Interviewer: The target is the C-terminal B3-like DNA-binding domain-containing protein of the NgoFVII type II restriction endonuclease family, from Bacillota: MPNLELYSIKYNAVQQQAGLNWGFSYGHTCLADAYIALTTHFLRSNPNFFPSQGSPIITEWDDDTVIQCLLEGTQEINGIVYPKQISSYGDKSTLGYYLRRRIGVSPNHKIVMSDLTNYGRNHVSVSHIRGNRYYFDFH

The starting design is a 67-residue minibinder: VSEFEKRERKVEKRVKKIAREARKKGKSKKAISDLVDKLFSLLDDDDDTDEEFEEQVEKIVREFKKQ

Computed backbone of the complex, before any changes:
């Protein structure tokens, strides 16, 4: 079951204005706006796991929560275009509020590594169910 | 003082300068927000070199200036 990291592995830190803290970036009206990044490492190991940029997917979480998400952004690996991020479809704060509730922090909290350590997990384990449906394990 | 804090501060300084210049040229808040999002998303990458990082910053800025 491949993993999606909720922080920057290279720097061993949660991004302050991207990823889980996307809403803290300039121009965002909701501090809880968030995305889960698709790193080049993940995509090299799992190139066909998710569909192309612009595709909606259904994420079914370990606590029976269902969130419709969108694959967004573009990046190129060996001439092939892949999405850069997964966010909640229609309202980017839905995912951010959900993850903050699971981690046990306030809805407008800027997430740091100790918040993930205190929760007990710094990644989401993912598997494909069928079609555009995916299982997201965050327990 | 971690390496992430150093890189994050570097990106913040670059973003503030670029955003200020874009505002002076009448670029919309949406366009500046999209530029900022792209620049900070470079910190998501897990295997880039400093040279590759700098190349991506320059590419993003060039593409923005064409708009």
């Amino acid at each position: 079951m491949p993993n999606l990291e909720l922080y920057s592995i290279k720097y061993n830190a949660v991004q302050q204005q991207a990823g889980l803290n996307w809403g803290f970036s300039y121009g965002h009206t909701c501090l809880a706006d968030a995305y889960i990044a698709l790193t080049t490492h993940f995509l090299r190991s799992n190139p066909n796991f998710f569909p192309s940029q612009g595709s909606p997917i259904i994420t079914e979480w370990d606590d029976d929560t269902v969130i419709q998400c969108l694959l967004e952004g573009t990046q190129e690996i060996n001439g092939i275009v892949y999405p850069k991020q997964i966010s909640s479809y229609g309202d980017k704060s839905t995912l951010g509020y959900y993850l903050r509730r699971r981690i046990g922090v306030s809805p407008n909290h800027k997430i740091v590594m100790s918040d993930l350590t205190n929760y007990g997990r710094n990644h989401v384990s993912v598997s494909h169910i069928r079609g555009n449906r995916y299982y997201f394990d965050f327990h | 003082v971690s390496e992430f804090e150093k890189r994050e501060r570097k990106v913040e300084k670059r973003v503030k300068k670029i955003a200020r210049e874009a505002r002076k040229k009448g670029k919309s808040k949406k366009a500046i927000s999209d530029l900022v999002d792209k620049l900070f998303s470079l910190l998501d990458d897990d295997d880039d070199t400093d040279e590759e990082f700098e190349e991506q910053v320059e590419k993003i800025v060039r593409e923005f200036k064409k708009q």

Where do they meet?

Designer: The binder's first helix lies against target Y11 and Q15 to Q17. Its second helix runs past target W22, Y26 and Y35, and the acidic loop that follows meets target K10, T39 to H41, and R44. All structures and binding outcomes here are computational predictions, not experimental measurements.

Interviewer: What happens with S33F and D44N, both in the second helix?

Designer: The design ranks far below the start. Binder position 33 trades a hydrogen bond to the backbone of target Y26 for contact with H28, and position 44 loses its hydrogen bond to target Q15. Either change could be responsible.

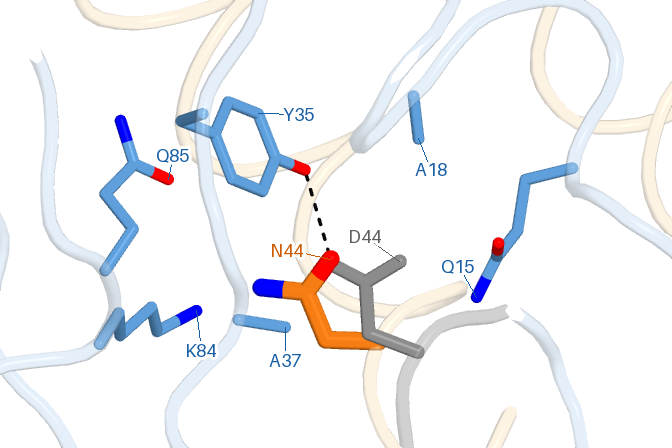
D44N near target Q15, Y35 and A37, with the old side chain gray, the new one orange and target residues blue. Here and below, any dashes link polar atoms that lie close in one sampled model; the text follows the consensus of the predictions, so the two can differ.

Interviewer: And I32Q with D46E?

Designer: Predicted affinity decreases sharply. Binder Q32 hydrogen-bonds to target Y26, where isoleucine rests against it. In the loop, E46 touches target I9 and T39 but lacks aspartate's hydrogen bonds to T39, T40 and the H41 backbone, perhaps because it is too long.

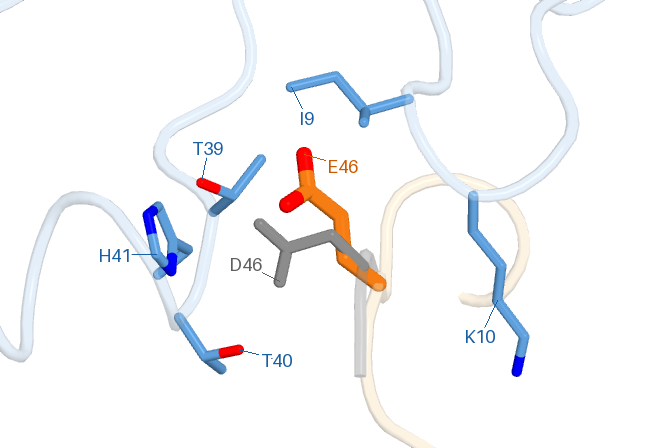
D46E beside target I9, T39, T40 and H41.

Interviewer: What about F4M with S33L?

Designer: The ranking is about the same. In the first helix, methionine keeps phenylalanine's contacts with target Y11, A13 and Q15 and adds V14. Leucine meets target G27 in place of serine's bond to Y26.

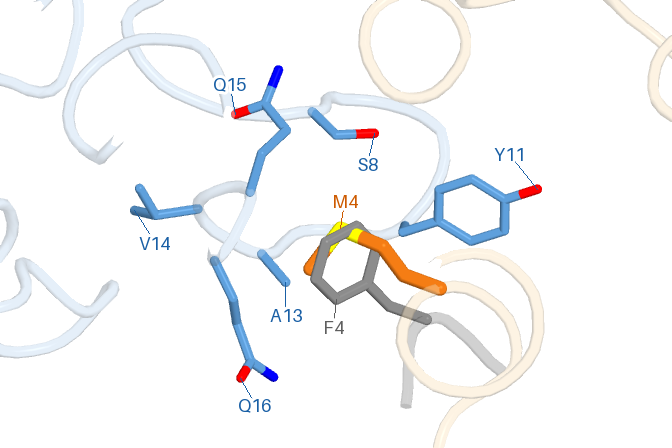
F4M among target Y11, A13, V14 and Q15.

Interviewer: And F4M paired with K29Q?

Designer: Predicted affinity is essentially unchanged. Methionine covers the same patch, while binder position 29, in the second helix, lets go of target Y26, suggesting that this contact is dispensable.

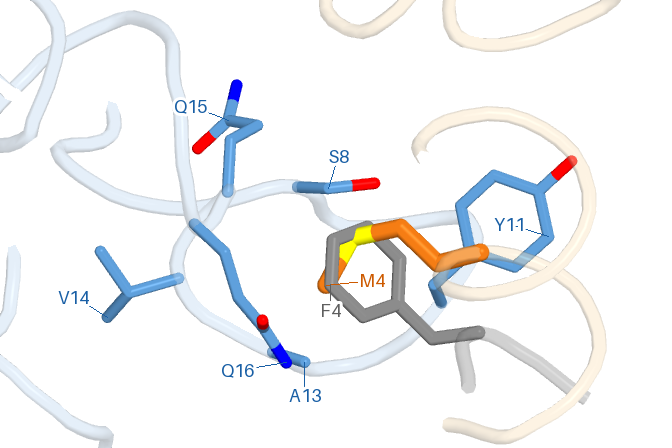
F4M with target S8, Y11 and A13 to Q16.

Interviewer: What does D44N do alone?

Designer: It is predicted to weaken binding. Asparagine stays against target Y35 and A37 and keeps the hydrogen bond to Y35, but loses the one to Q15. Replacing a charged hydrogen-bond acceptor with a neutral amide probably suits this spot poorly.

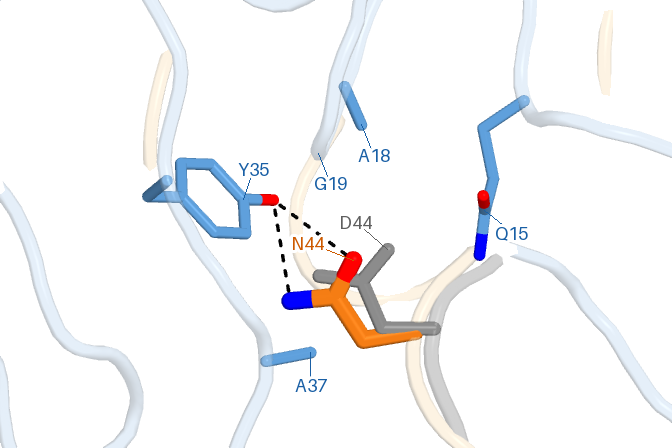
D44N beside target Q15, Y35 and A37.

Interviewer: And S33N alone?

Designer: It ranks about level with the start. Asparagine only grazes target G27, so serine's hydrogen bond to the Y26 backbone seems to contribute little.

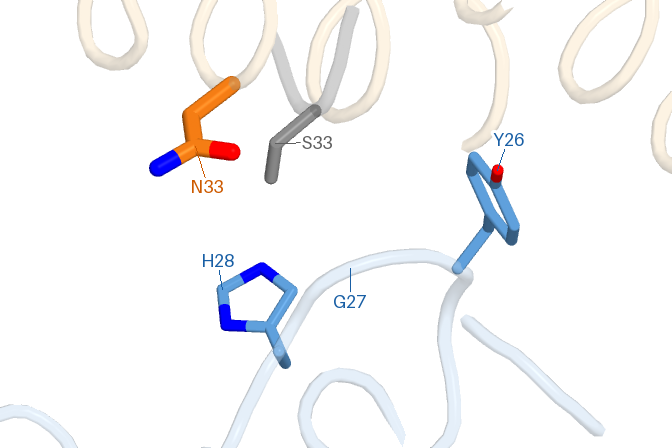
S33N near target Y26, G27 and H28.

Interviewer: How do E8P and K29H fare?

Designer: The calculation disfavors them. Histidine gains a hydrogen bond to target Y26, but binder position 8 shifts from target Q16 to Y11, and binder E12 loses its bond to target Q17. Proline may distort the first helix, since it cannot donate a backbone hydrogen bond.

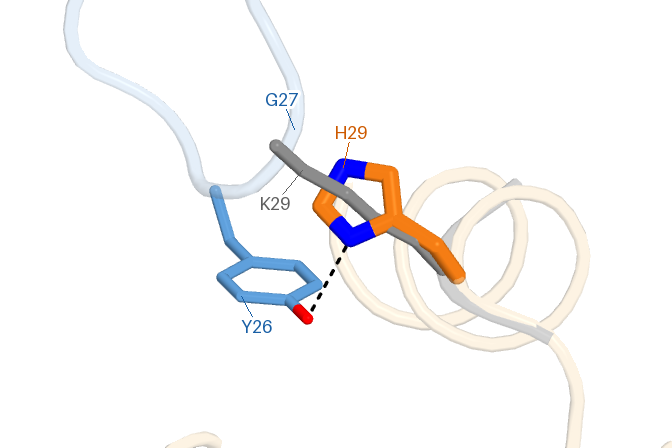
K29H beside target Y26 and G27.

Interviewer: What about E3F and E8Q, in the first helix?

Designer: That design ranks lower. Phenylalanine finds no lasting partner, where glutamate brushes target Y11, and binder position 8 keeps only a glancing contact with target Q16. The bond from binder E12 to target Q17 also disappears.

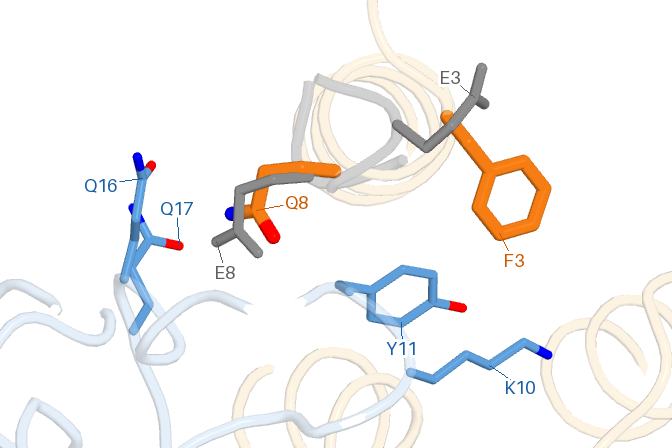
E8Q and E3F with target K10, Y11, Q16 and Q17.

Interviewer: And F40Y with D47E?

Designer: Predicted affinity increases, and this becomes the running best. In the second helix, tyrosine preserves the ring's contact with target Q17, adds a hydrogen bond to it and reaches S25. In the loop, glutamate keeps the salt bridge to target R44 and leans on T40 instead of hydrogen-bonding to it. Both changes carry forward, and neither can be credited alone.

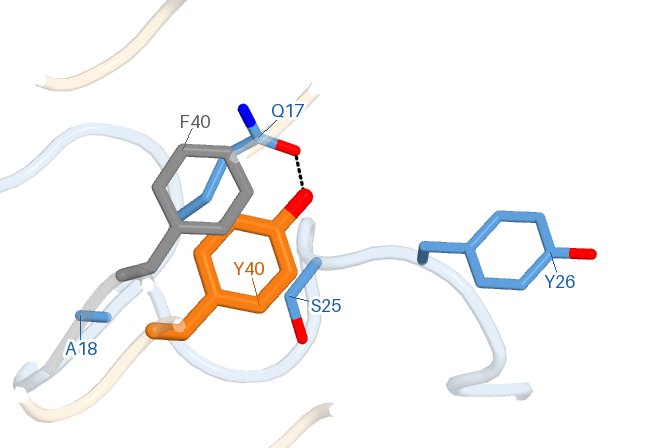
F40Y near target Q17, S25 and Y26.

Interviewer: How does D44N behave on this background?

Designer: It ranks far below the running best. The hydrogen bond to target Q15 goes again, and binder D46 loses contacts with target T39 and T40, so the disturbance may spread into the loop.

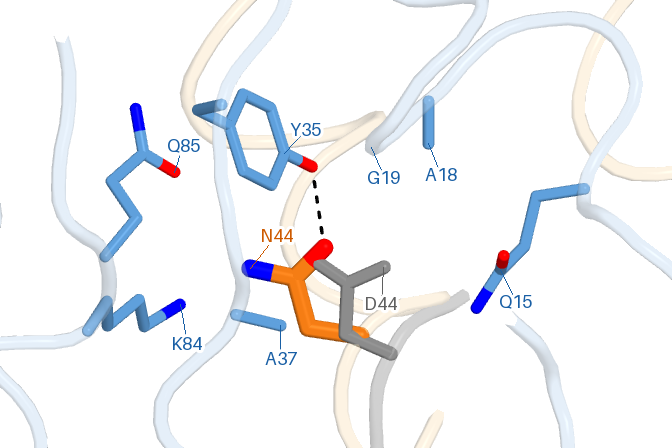
D44N with target Q15, Y35, A37 and K84.

Interviewer: And its loop neighbor, D45N?

Designer: This is predicted to weaken binding greatly. In the running best, binder D45 forms a salt bridge with target K84, whereas neutral asparagine merely skims T40. The negative charge is probably what matters.

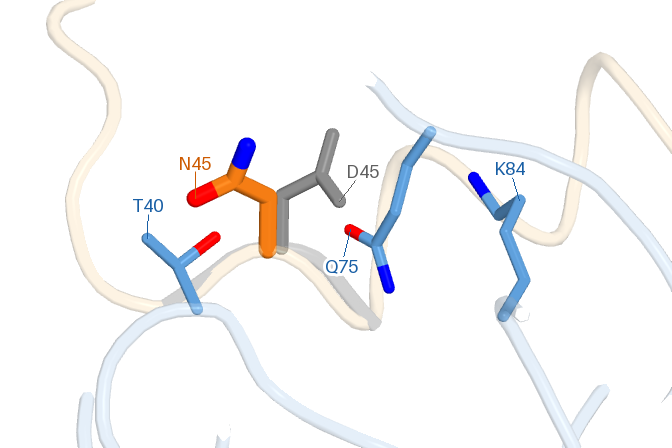
D45N near target T40, Q75 and K84.

Interviewer: What about Y40F with D48E?

Designer: The pair is disfavored by the calculation. Phenylalanine gives up the hydrogen bond to target Q17 and the contact with S25. Binder E48 still bonds to target K10 through its own backbone, but the salt bridge is gone. Either loss could explain the drop.

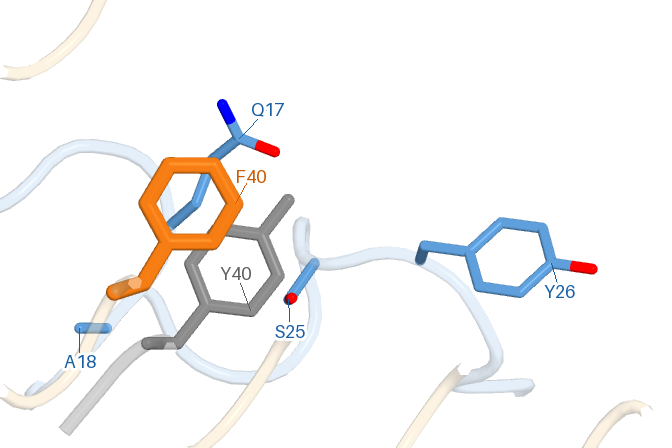
Y40F beside target Q17, S25 and Y26.

Interviewer: And F4V with D48S?

Designer: The design ranks much lower. Its placement on the target is too uncertain for contacts to explain why. Plausibly, valine is too small for the patch around target Y11, and serine cannot replace the charge facing target K10.

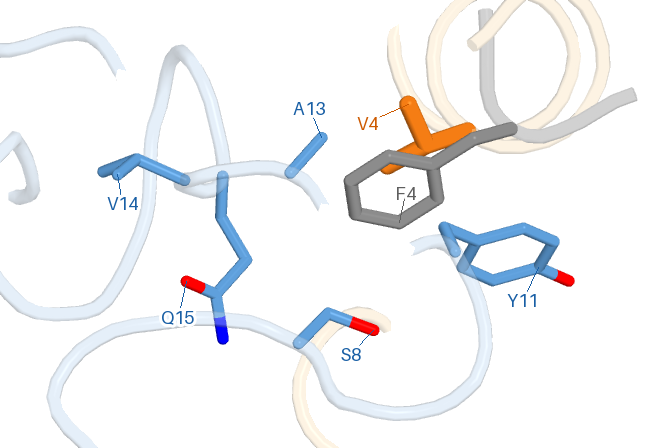
F4V with target S8, Y11, A13 and Q15.

Interviewer: How about E12A with D46P?

Designer: Predicted affinity decreases steeply. Binder E12 has only a marginal contact with target Q17 to lose. Proline sits against target K10, abandoning aspartate's hydrogen bonds to T39 and the T40 backbone. That looks the likelier cause, though it is not isolated.

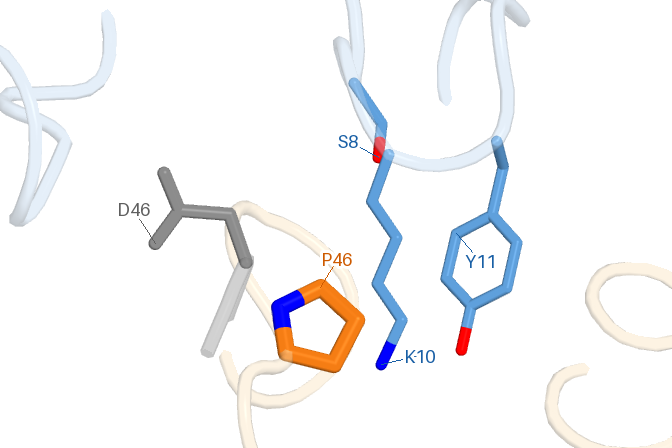
D46P near target S8, K10 and Y11, with the old binder laid onto the new pose.

Interviewer: What does V36A do in the second helix?

Designer: It ranks lower. Valine nestles against target Y26, while alanine hardly reaches it, and binder Y40 and S41 lose contact with target S25 and K84, respectively. Nonpolar bulk here appears to help seat the helix.

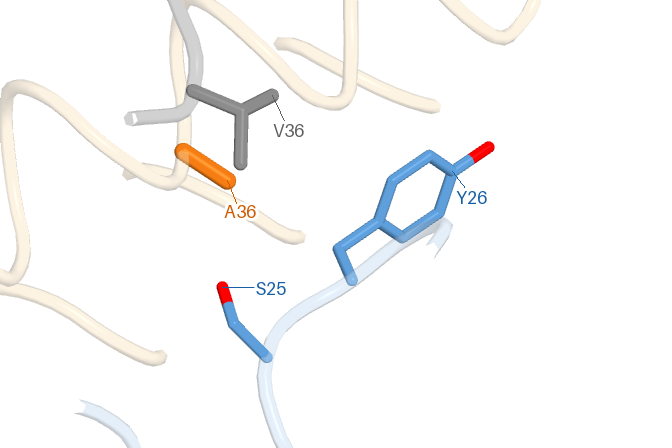
V36A beside target S25 and Y26.

Interviewer: And L35A, next to it?

Designer: The calculation favors it, making it the running best. Neither leucine nor alanine holds a contact with the target, so there is no direct explanation. Binder D46 gains a hydrogen bond to the backbone of target H41, while binder Y40 loses its bond to target Q17, which may reflect a small repositioning.

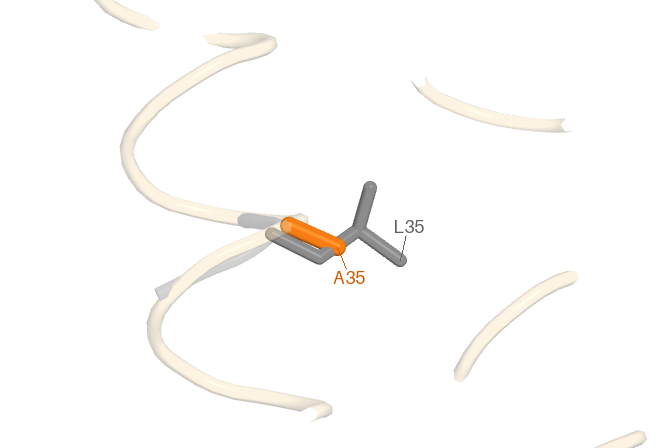
L35A, with no target residue close enough to be drawn.

Interviewer: With A35 carried forward, what about V1M and D44N?

Designer: Together they are predicted to weaken binding substantially. Binder position 1 makes no lasting target contact either way. N44 again lacks the bond to target Q15, and binder D45 loses its salt bridge to target K84. The drop is consistent with D44N alone.

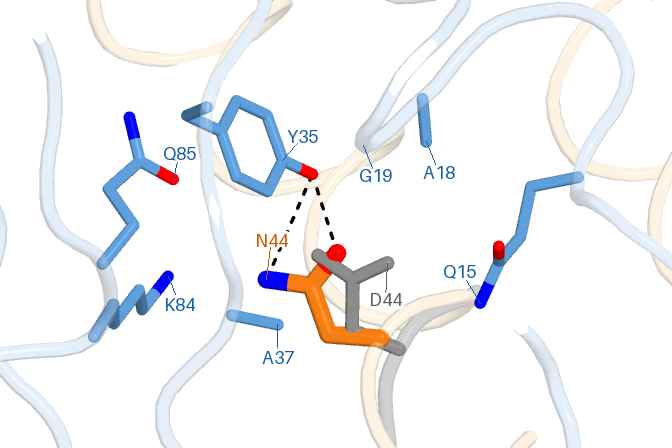
D44N among target Q15, Y35, A37 and K84.

Interviewer: And K25A, in the first helix?

Designer: Predicted affinity holds about steady, which fits a position where neither side chain engages the target.

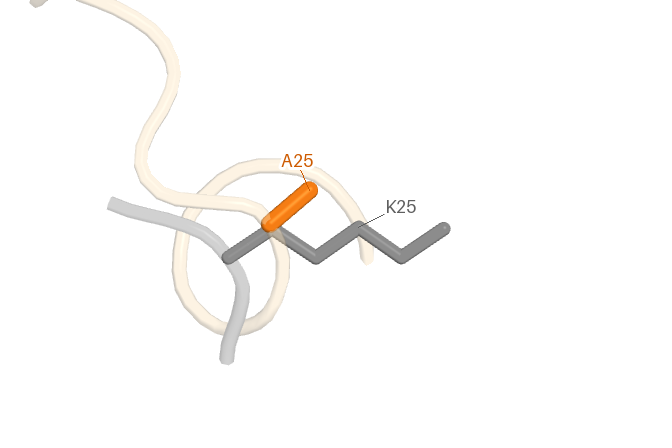
K25A, with no target residue near enough to show.

Interviewer: Which design is best overall?

Designer: The one carrying L35A, F40Y and D47E, which ranks far above the start and has a confidently predicted interface: VSEFEKRERKVEKRVKKIAREARKKGKSKKAISDAVDKLYSLLDDDEDTDEEFEEQVEKIVREFKKQ

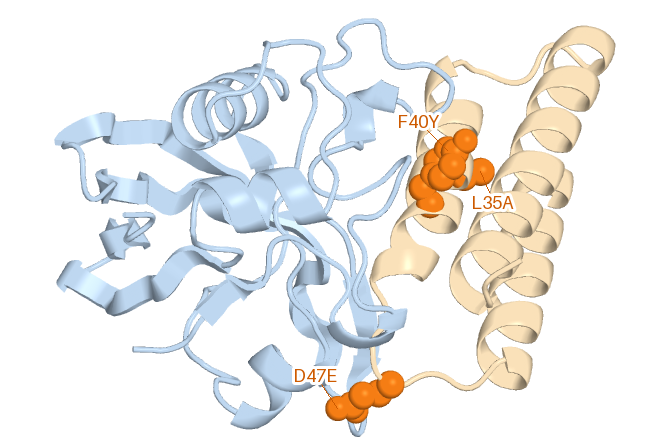
The final complex, with the target pale blue, the binder pale orange and the side chains changed by L35A, F40Y and D47E as orange spheres.

Interviewer: So what does this target want from a binder?

Designer: The predictions favor an acidic stretch where the second helix runs into the loop. The clearest evidence is for binder D44, which hydrogen-bonds to target Q15 and Y35, and binder D45, which pairs with target K84. Paired changes also suggest keeping D46 against target T39 to H41, E47 opposite target R44, and D48 opposite target K10.

Alongside these, they favor nonpolar and aromatic contacts: V36 against target Y26, probably Y40 against target Q17 and S25, and a large side chain such as phenylalanine or methionine at position 4, by target Y11. Alanine is preferred to leucine at binder position 35, while positions 25, 29 and 33 tolerate some variation.

They argue against replacing binder D44 or D45 with a neutral amide, or shrinking V36. Less certainly, they also argue against lengthening D46 or D48, replacing E8, or putting proline at the interface.